Substitutions in a nanobody against a Bacillota Se/S carrier-like protein

Our target is the putative Se/S carrier protein-like domain-containing protein from Bacillota, possibly one domain of it: MEEYLITARSVTHAQRMAQALERRGLHTVVARAPMGLTGKGCGYVLRLRGREKAAAAWGLLREMGFSPAQVFQRWDDGYSEVEL

Our starting binder is a nanobody, numbered sequentially along its chain: QVQLQESGGGLVQPGGSLRLSCAASGFTFSDYGMSWVRQAPGEGREWVSYISSRSGRTYYADSVKGRFTIARDNVKNTLYLLMDSLKSDDTAVYYCARARLIQNLGRTWTNADVWGQGTQVTVSS

Folding the sequences together gives this model.
């Protein structure tokens, strides 16, 4: 399954989002963002495997009012923004 | 048949402006990110700008930031590049491309699977 990253503006924001998803049965991993991913020095992401899980997480976070900024898909040569 | 066709190139004086257009056909335009890439005589291709499929998020190479604006019209299936404050260094063939924006280790570029034939922009006194 392909890896997806949902961006967060801080470790606290990432942790809150991860905890909210966990309560809905969606496991994610909070990690530091890959270097230069957003161009803004955003430090953290939620990592998920598989498009269906990433889309569910993205939808739930927006429904719950967290307003995550971007989703990326990992490729062999880097990361590409996707719109779920 | 997937096609991209650029237009709007020409000769312009330094400090001038041009608007490039790229007509897309043969695919669902609104599902794909799009980019402009340029190639000056005797040089490799240089990524210029990218716009995401639906959210309209835009990205620019440092060399054109503040001077160029990328835009898209998903109803007309058309990509645009508005070029202001043109310099001689902007002289190149400009290509429209269907692409993904790739970011790695602080670097940004695009990987494209469909290209147009290009339109010439010449900035000369």
């Amino acid at each position: 399954m392909e890896e997806y990253l949902i961006t967060a503006r801080s470790v606290t924001h990432a942790q809150r989002m991860a905890q909210a998803l966990e309560r809905r049965g969606l496991h994610t991993v909070v990690a530091r963002a890959p270097m230069g991913l957003t161009g803004k020095g955003c430090g953290y992401v939620l990592r998920l495997r598989g498009r269906e899980k990433a889309a569910a997480a993205w939808g739930l976070l927006r429904e719950m009012g967290f307003s995550p900024a971007q989703v990326f898909q990992r490729w062999d040569d880097g990361y590409s923004e996707v719109e779920l | 048949q997937v096609q991209l066709q650029e237009s709007g190139g020409g000769l312009v004086q330094p400090g001038g402006s041009l608007r490039l257009s790229c007509a897309a056909s043969g695919f669902t335009f609104s599902d794909y990110g799009m980019s402009w890439v340029r190639q000056a005589p005797g040089e490799g291709r240089e990524w210029v700008s990218y716009i995401s499929s639906r959210s309209g998020r835009t990205y620019y190479a440092d060399s054109v930031k503040g001077r160029f604006t990328i835009a898209r019209d998903n109803v007309k299936n058309t990509l645009y590049l508005l070029m202001d404050s043109l310099k001689s260094d902007d002289t190149a063939v400009y290509y429209c491309a269907r692409a993904r924006l790739i970011q790695n280790l602080g670097r940004t570029w695009t990987n494209a699977d469909v290209w147009g034939q290009g339109t010439q922009v010449t900035v000369s006194s």

Every effect described here rests on a computer model's assessment of a predicted interface, so neither structures nor outcomes are measured.

We begin with two substitutions in the binder, Ser52Gly in CDR2 and Asn111Pro in CDR3. Ser52 hydrogen-bonds to the target's Glu83, and Asn111 to its Asp77. With this pair engineered in, the target is predicted to find the nanobody a looser partner. No reliable bound arrangement emerges, plausibly because each loop gives up a hydrogen-bond donor facing an acidic residue.

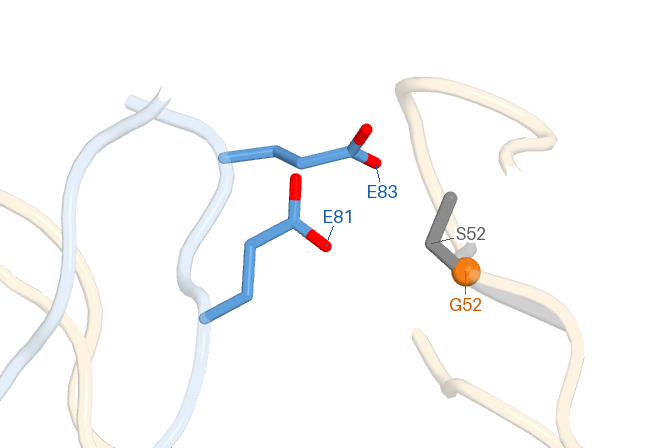
Ser52Gly, overlaid on the earlier pose near target Glu81 and Glu83, with the old side chain gray, the new residue orange and target residues blue. The close-ups each come from a single predicted structure, whose polar contacts are dashed; a bond that most other predictions lack is treated as absent in the text.

Next come Arg100Lys and Ile102Trp, both in CDR3. Arg100 rests against the target's Trp75, and Ile102 against its Asp77 and Gly78. When you put these into the starting binder, predicted affinity falls. The new contacts are uncertain, but lysine lacks arginine's flat guanidinium group, which suits an aromatic neighbor, and tryptophan may be too bulky here.

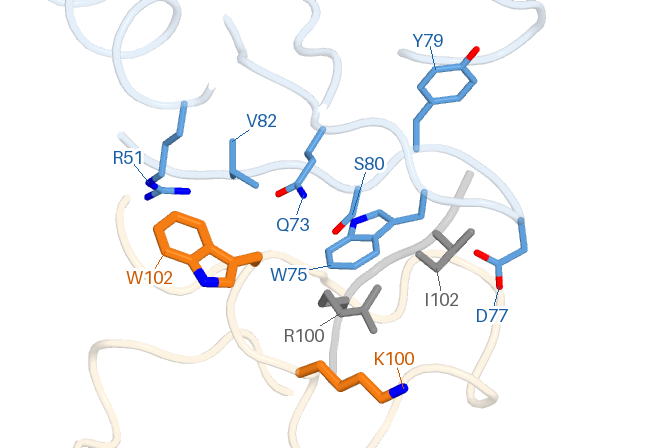
Arg100Lys and Ile102Trp, overlaid on the earlier pose near target Trp75, Asp77 and Tyr79.

Now consider Leu101Gly with Gly106Glu in CDR3. The backbone of Leu101 hydrogen-bonds to target Ser80, while Gly106 grazes target Met35 and Gly36. The binder bearing both is expected to engage less tightly than the running best, still our starting design. Its placement is unresolved. Glycine may make the loop too flexible, and glutamate brings negative charge toward an already acidic site.

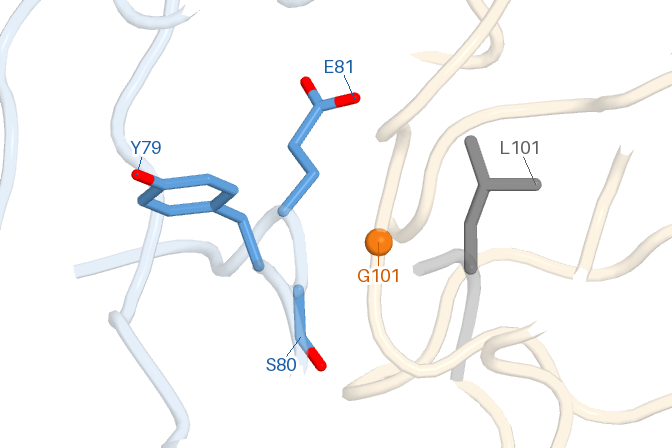
Leu101Gly beside target Tyr79, Ser80 and Glu81.

Arg100Phe and Gln103Val replace the arginine lying on target Trp75 and a CDR3 glutamine whose backbone pairs with that of target Tyr79. Modelled with the target, this variant is seemingly a weaker binder. It has no dependable geometry to explain why, though I suspect that an aromatic ring cannot replace arginine's positive charge on this surface.

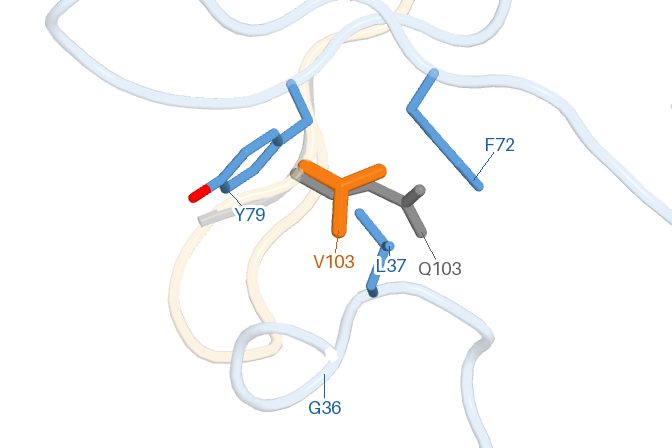
Gln103Val beside target Leu37, Phe72 and Tyr79.

We turn to Ser53Gly and Asn104Pro. Ser53, in CDR2, hydrogen-bonds to target Glu83. Asn104, in CDR3, bonds to the backbone of target Asp77 and sits against Gly78. The combined change is predicted to hurt binding, and the complex is poorly defined. Both substitutions remove polar side chains, and proline also restricts the backbone, so either could be responsible.

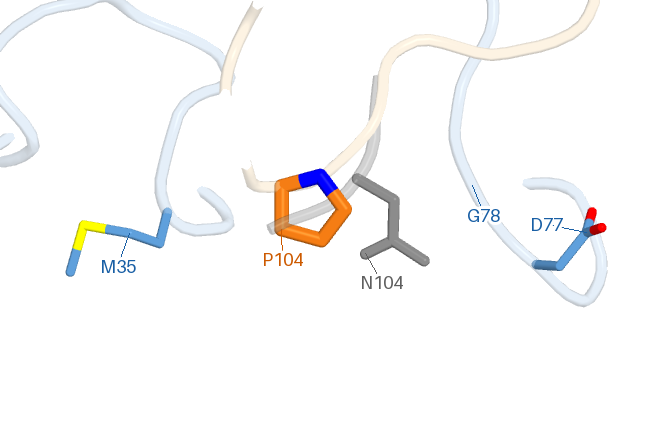
Asn104Pro beside target Met35, Asp77 and Gly78.

What about Arg54His with Gly106Asp? Arg54, in CDR2, hydrogen-bonds with target Glu83, and Gly106 brushes the target loop at Met35 and Gly36. If we build these in, the target should find this a looser partner, according to the prediction. The variant cannot be placed reliably. Losing a positive charge while adding a negative one probably suits this acidic site poorly.

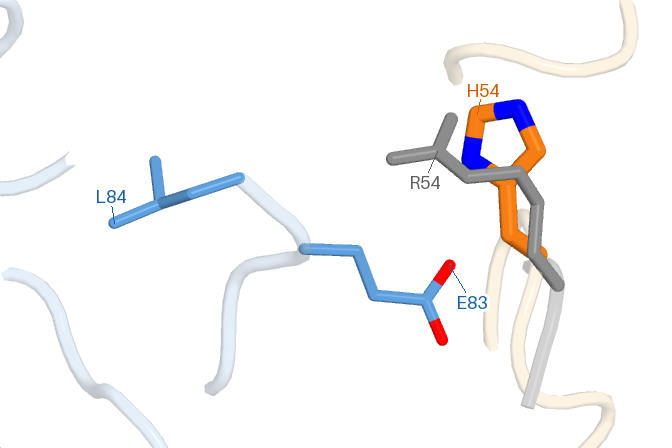
Arg54His beside target Glu83 and Leu84.

Now take Ser52Thr with Gln103Phe. Ser52 hydrogen-bonds to target Glu83, and Gln103 pairs backbone to backbone with target Tyr79. When you make both substitutions, computed affinity rises, and this variant becomes the running best. Phe103 keeps the backbone pairing and lays its ring against target Phe72. Thr52 only skims target Glu81 and Glu83, and the binder's Leu101 loses its bond to target Ser80. The added aromatic packing is the likeliest benefit, although neither substitution is tested alone.

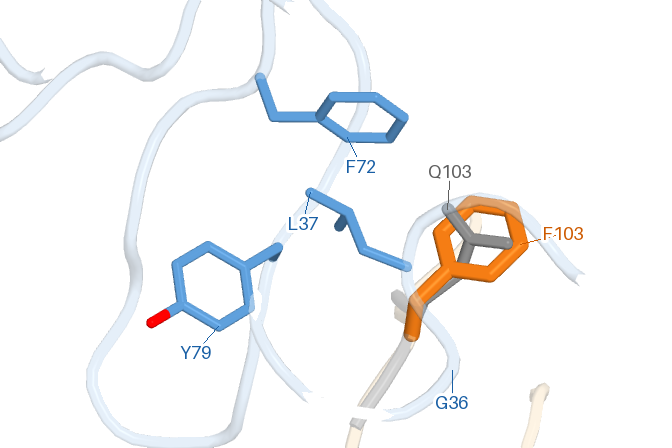
Gln103Phe beside target Leu37, Phe72 and Tyr79.

On that background we try Ser55His and Arg57Ile in CDR2. Ser55 bonds to target Glu83 through backbone and side chain. Arg57 forms a salt bridge with target Glu81, leans on Gln70 and bonds to the backbone of Ala69. This binder is predicted to engage less tightly than the running best. No clear arrangement results, perhaps because isoleucine can supply none of the polar interactions of arginine's side chain.

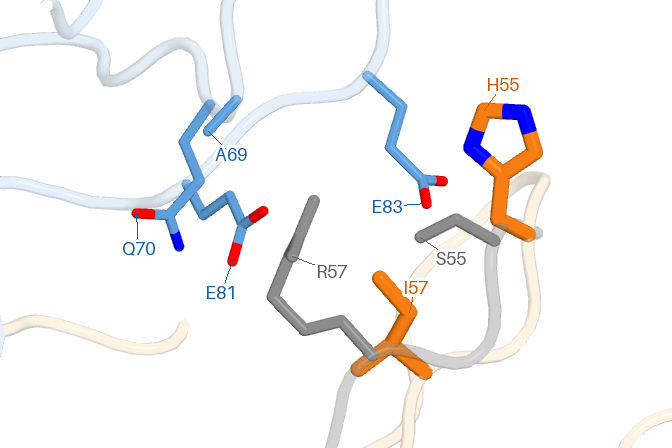
Ser55His and Arg57Ile beside target Ala69, Gln70, Glu81 and Glu83.

Arg57Asp and Arg100Leu exchange two binder arginines, one bridging to target Glu81 and the other resting on target Trp75 and Ser80. The modelled variant appears to be a far weaker binder, with no settled position on the target. Charge offers a likely explanation, since both positive side chains disappear and an aspartate now stands where it could repel Glu81.

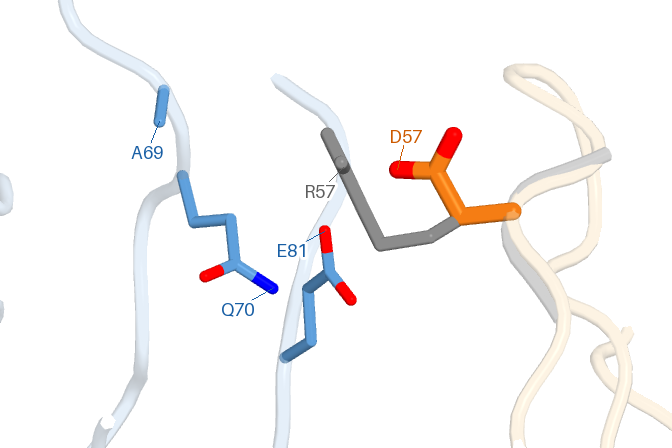
Arg57Asp, overlaid on the earlier pose near target Ala69, Gln70 and Glu81.

Next we pair Tyr59His with Asn104Lys. Tyr59, in CDR2, hydrogen-bonds to target Gln70 and Glu81, while Asn104 holds the target's turn at Asp77 and Gly78. This change greatly hurts predicted binding and leaves the contacts undetermined. Histidine may fall short of the tyrosine hydroxyl's reach, and lysine may fit the turn badly despite its complementary charge.

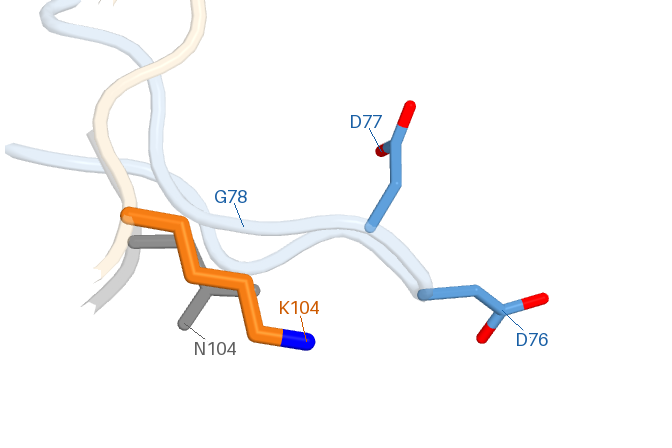
Asn104Lys beside target Asp76, Asp77 and Gly78.

Leu101Phe and Trp109Asp both lie in CDR3. Leu101 now only brushes the target strand from Tyr79 to Glu81, and Trp109 lies against target Asp77. With these installed, the target is expected to find the nanobody a much looser partner. There is no trustworthy complex to inspect, but an aspartate near Asp77 would plausibly be repelled.

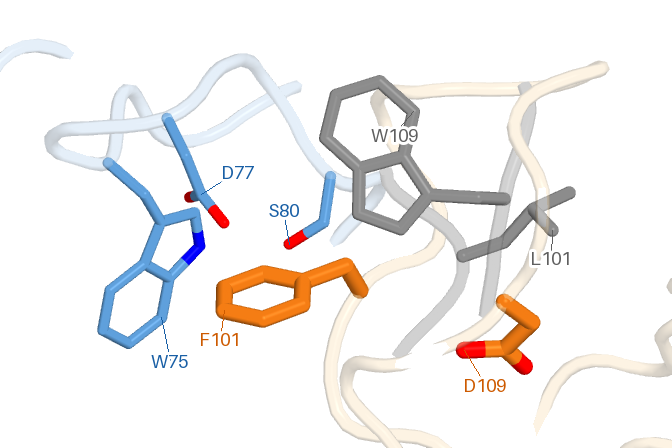
Leu101Phe and Trp109Asp, overlaid on the earlier pose near target Trp75, Asp77 and Ser80.

Now consider Arg57Lys with Arg100Gly. Arg57 reaches target Ala69, Gln70 and Glu81, and Arg100 covers target Trp75 and Ser80. When you put these in, predicted affinity falls steeply, and the binding geometry becomes uncertain. Lysine keeps the charge but may not reproduce arginine's spread of hydrogen bonds, while glycine leaves no side chain for packing. We cannot tell which matters more.

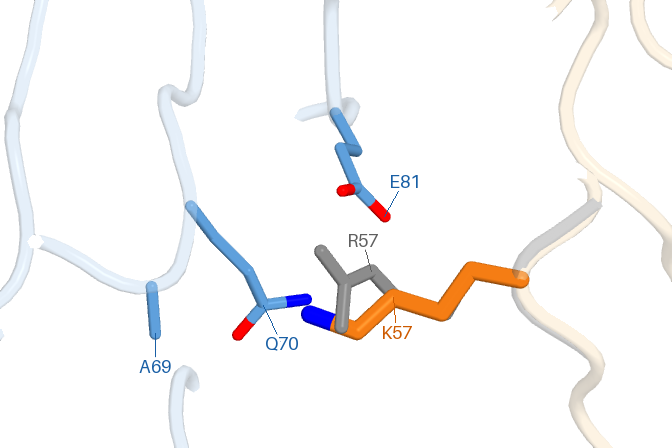
Arg57Lys, overlaid on the earlier pose near target Ala69, Gln70 and Glu81.

We move to Arg54Lys and Ile102Val. Arg54 bonds through its backbone to target Glu83, and Ile102 rests on target Asp77 and Gly78. The binder bearing this pair is predicted to engage far more tightly than the running best, and takes its place. Lys54 keeps the backbone bond and also presses against Glu83, while Val102 keeps the contacts isoleucine had.

Elsewhere in the binder, Arg100 gains a salt bridge to target Asp77, and Thr52 and the Gly56 backbone gain bonds to Glu83 as Ser53 and Ser55 lose some. The smaller side chains may let both loops settle better, though we cannot divide the credit.

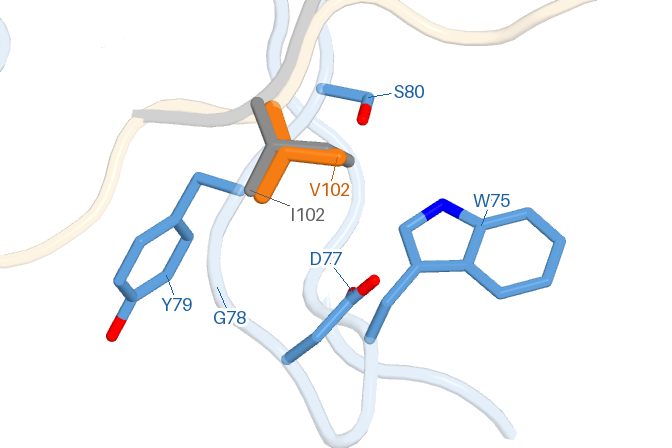
Ile102Val beside target Trp75, Asp77, Gly78 and Tyr79.

From there we try Lys54Asn and Trp109Asn. Lys54 lies against target Glu83 and bonds to it, while Trp109 now has only glancing contact with target Asp77. In the model, this variant looks like a much weaker binder, without a dependable placement. The lost positive charge may matter, or the large ring at 109 may help support the shape of CDR3.

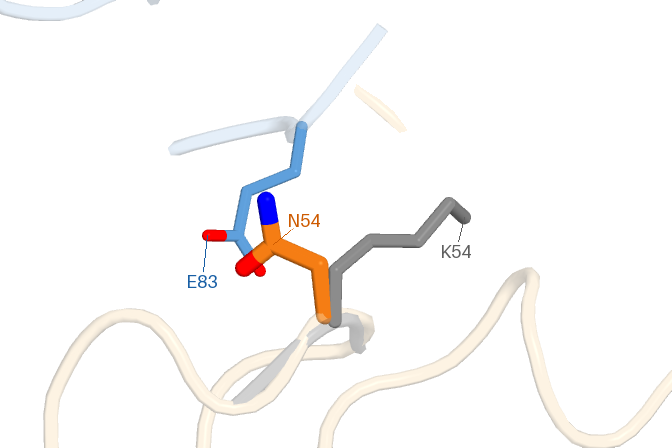
Lys54Asn, overlaid on the earlier pose near target Glu83.

Lys54His and Arg57His alter the CDR2 residues facing target Glu83 and, for Arg57, Gln70 and Glu81. The change is computed to hurt binding badly. The nanobody shifts on the target, with His54 retaining lysine's contacts and His57 touching Glu81 through packing and a hydrogen bond. The salt bridge is gone, as are backbone bonds from binder Ser53 and Gly56 to Glu83. Histidine, being mostly uncharged, probably anchors this loop poorly.

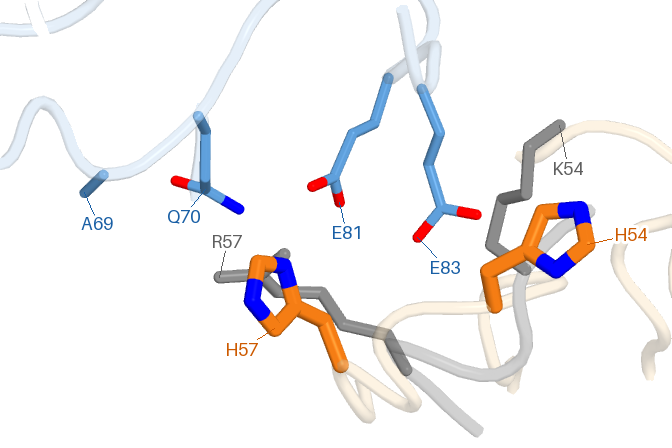
Lys54His and Arg57His beside target Ala69, Gln70, Glu81 and Glu83.

Next are Val102Ile and Trp109Asp. Val102 sits on target Asp77 and Gly78, and Trp109 grazes Asp77. If these go into the binder, the target is predicted to find it a far looser partner. The contacts are unresolved. Restoring isoleucine may undo part of the earlier gain, and aspartate again trades a ring for negative charge near Asp77.

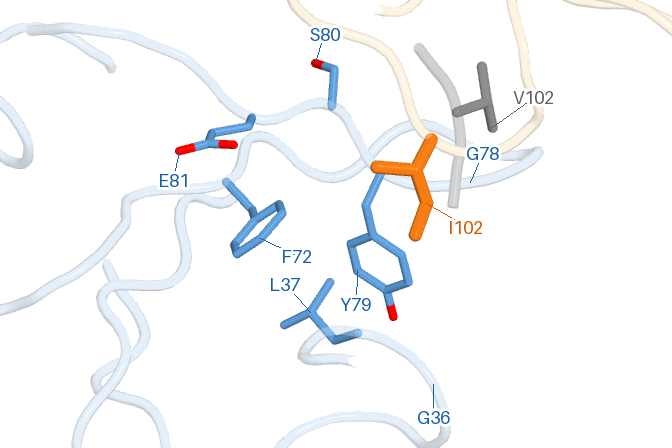
Val102Ile beside target Leu37, Phe72, Gly78 and Tyr79.

Now take Lys54Arg with Asn104Pro. Lys54 contacts target Glu83, and Asn104 bonds to the backbone of target Asp77 while touching Gly78. When you introduce both, computed affinity drops sharply, and no convincing complex forms. Earlier designs accommodate arginine at 54, so I suspect the proline, but the reversion could contribute too.

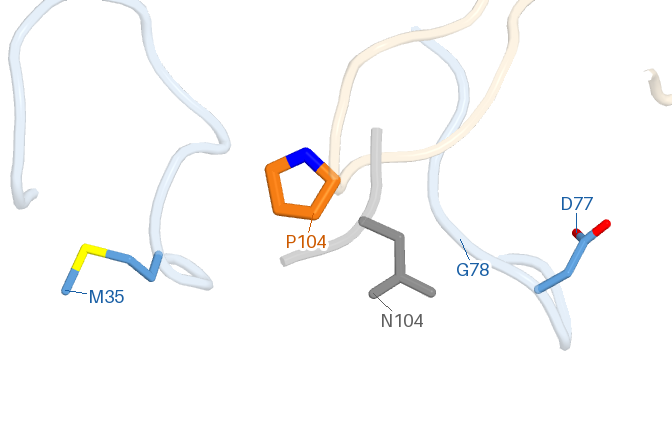
Asn104Pro with target Met35, Asp77 and Gly78.

Thr108Val and Trp109Phe change neighbors in CDR3. Thr108 has no consistent contact with the target, and Trp109 just skims its Asp77. This binder is expected to engage more tightly than the running best, and we carry both substitutions forward. Val108 and Phe109 touch the target no more than their predecessors do. Over in CDR2, Ser53 and Ser55 regain bonds to target Glu83, while Lys54 loses its packing there and Gly56 its bond. The local contacts don't explain the gain, which may come indirectly through loop shape.

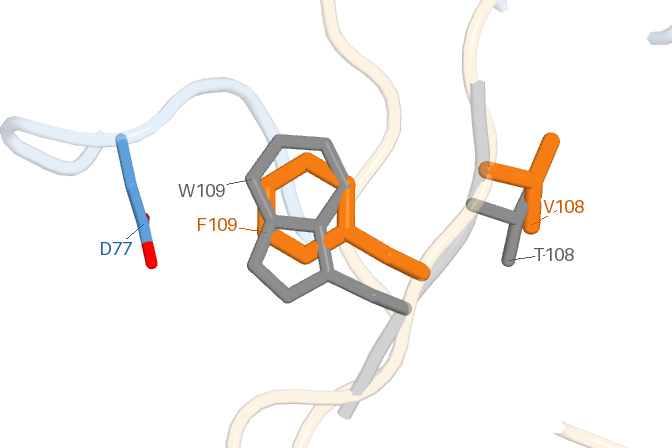
Thr108Val and Trp109Phe with target Asp77.

We then combine Leu101Ile with Asn104Pro. The Leu101 backbone bonds to target Ser80 in this background, and Asn104 holds target Asp77 and Gly78. The change is predicted to hurt binding severely, leaving no reliable arrangement. Every variant with proline at 104 fares worse, which suggests that it disrupts the fit to this turn, although branching close to the backbone at 101 may also cost something.

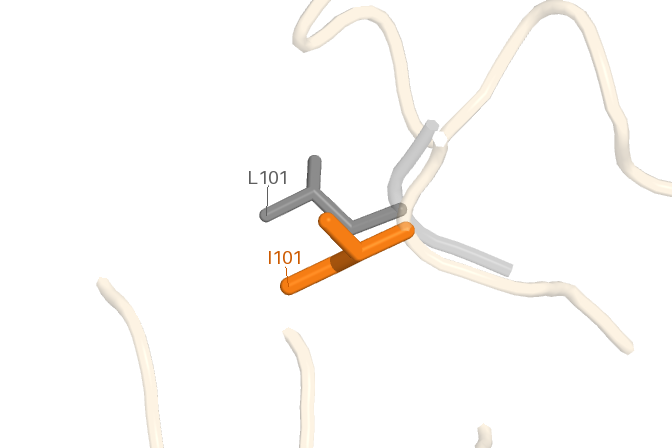
Leu101Ile, with no target residue close enough to be drawn.

The best design overall therefore carries Ser52Thr, Arg54Lys, Ile102Val, Gln103Phe, Thr108Val and Trp109Phe. It has a confidently modelled interface and is predicted to bind far better than the starting nanobody.

Here is its sequence: QVQLQESGGGLVQPGGSLRLSCAASGFTFSDYGMSWVRQAPGEGREWVSYITSKSGRTYYADSVKGRFTIARDNVKNTLYLLMDSLKSDDTAVYYCARARLVFNLGRVFTNADVWGQGTQVTVSS

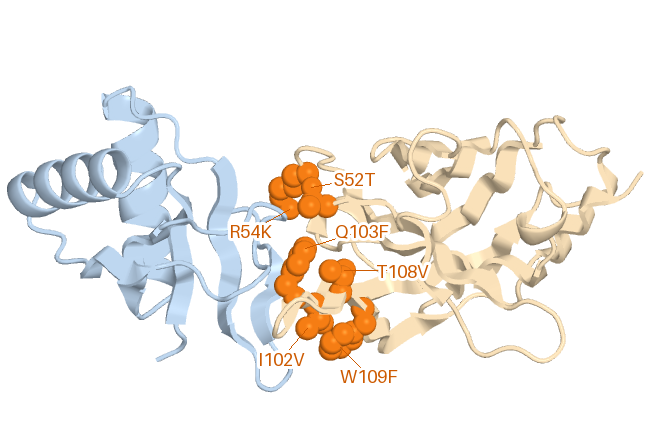
The whole final complex, with the target pale blue, the binder pale orange and side chains that differ from the start as orange spheres.

So what does this target want? In CDR2, the predictions favor hydrogen-bond donors and positive charge. The small hydroxyl residues Thr52, Ser53 and Ser55, together with the backbone of Lys54, gather around target Glu83. Arg57 supplies a salt bridge to target Glu81, and Tyr59 bonds to both that glutamate and target Gln70.

In CDR3, they favor backbone bonds from positions 101 and 103 to the target strand at Ser80 and Tyr79, with an aromatic ring at 103 against target Leu37 and Phe72. They also favor arginine at 100 for target Trp75 and Asp77, a compact valine at 102, and asparagines at 104 and 111 around the target's Asp77 turn. Valine at 108 and phenylalanine at 109 suit the periphery.

The predictions argue against acidic residues at binder positions 57, 106 and 109, against replacing Arg57 or Arg100, against extra bulk at 102, and against putting glycine or proline where a residue hydrogen-bonds to the target. Because the substitutions all come in pairs, each of these preferences remains an inference.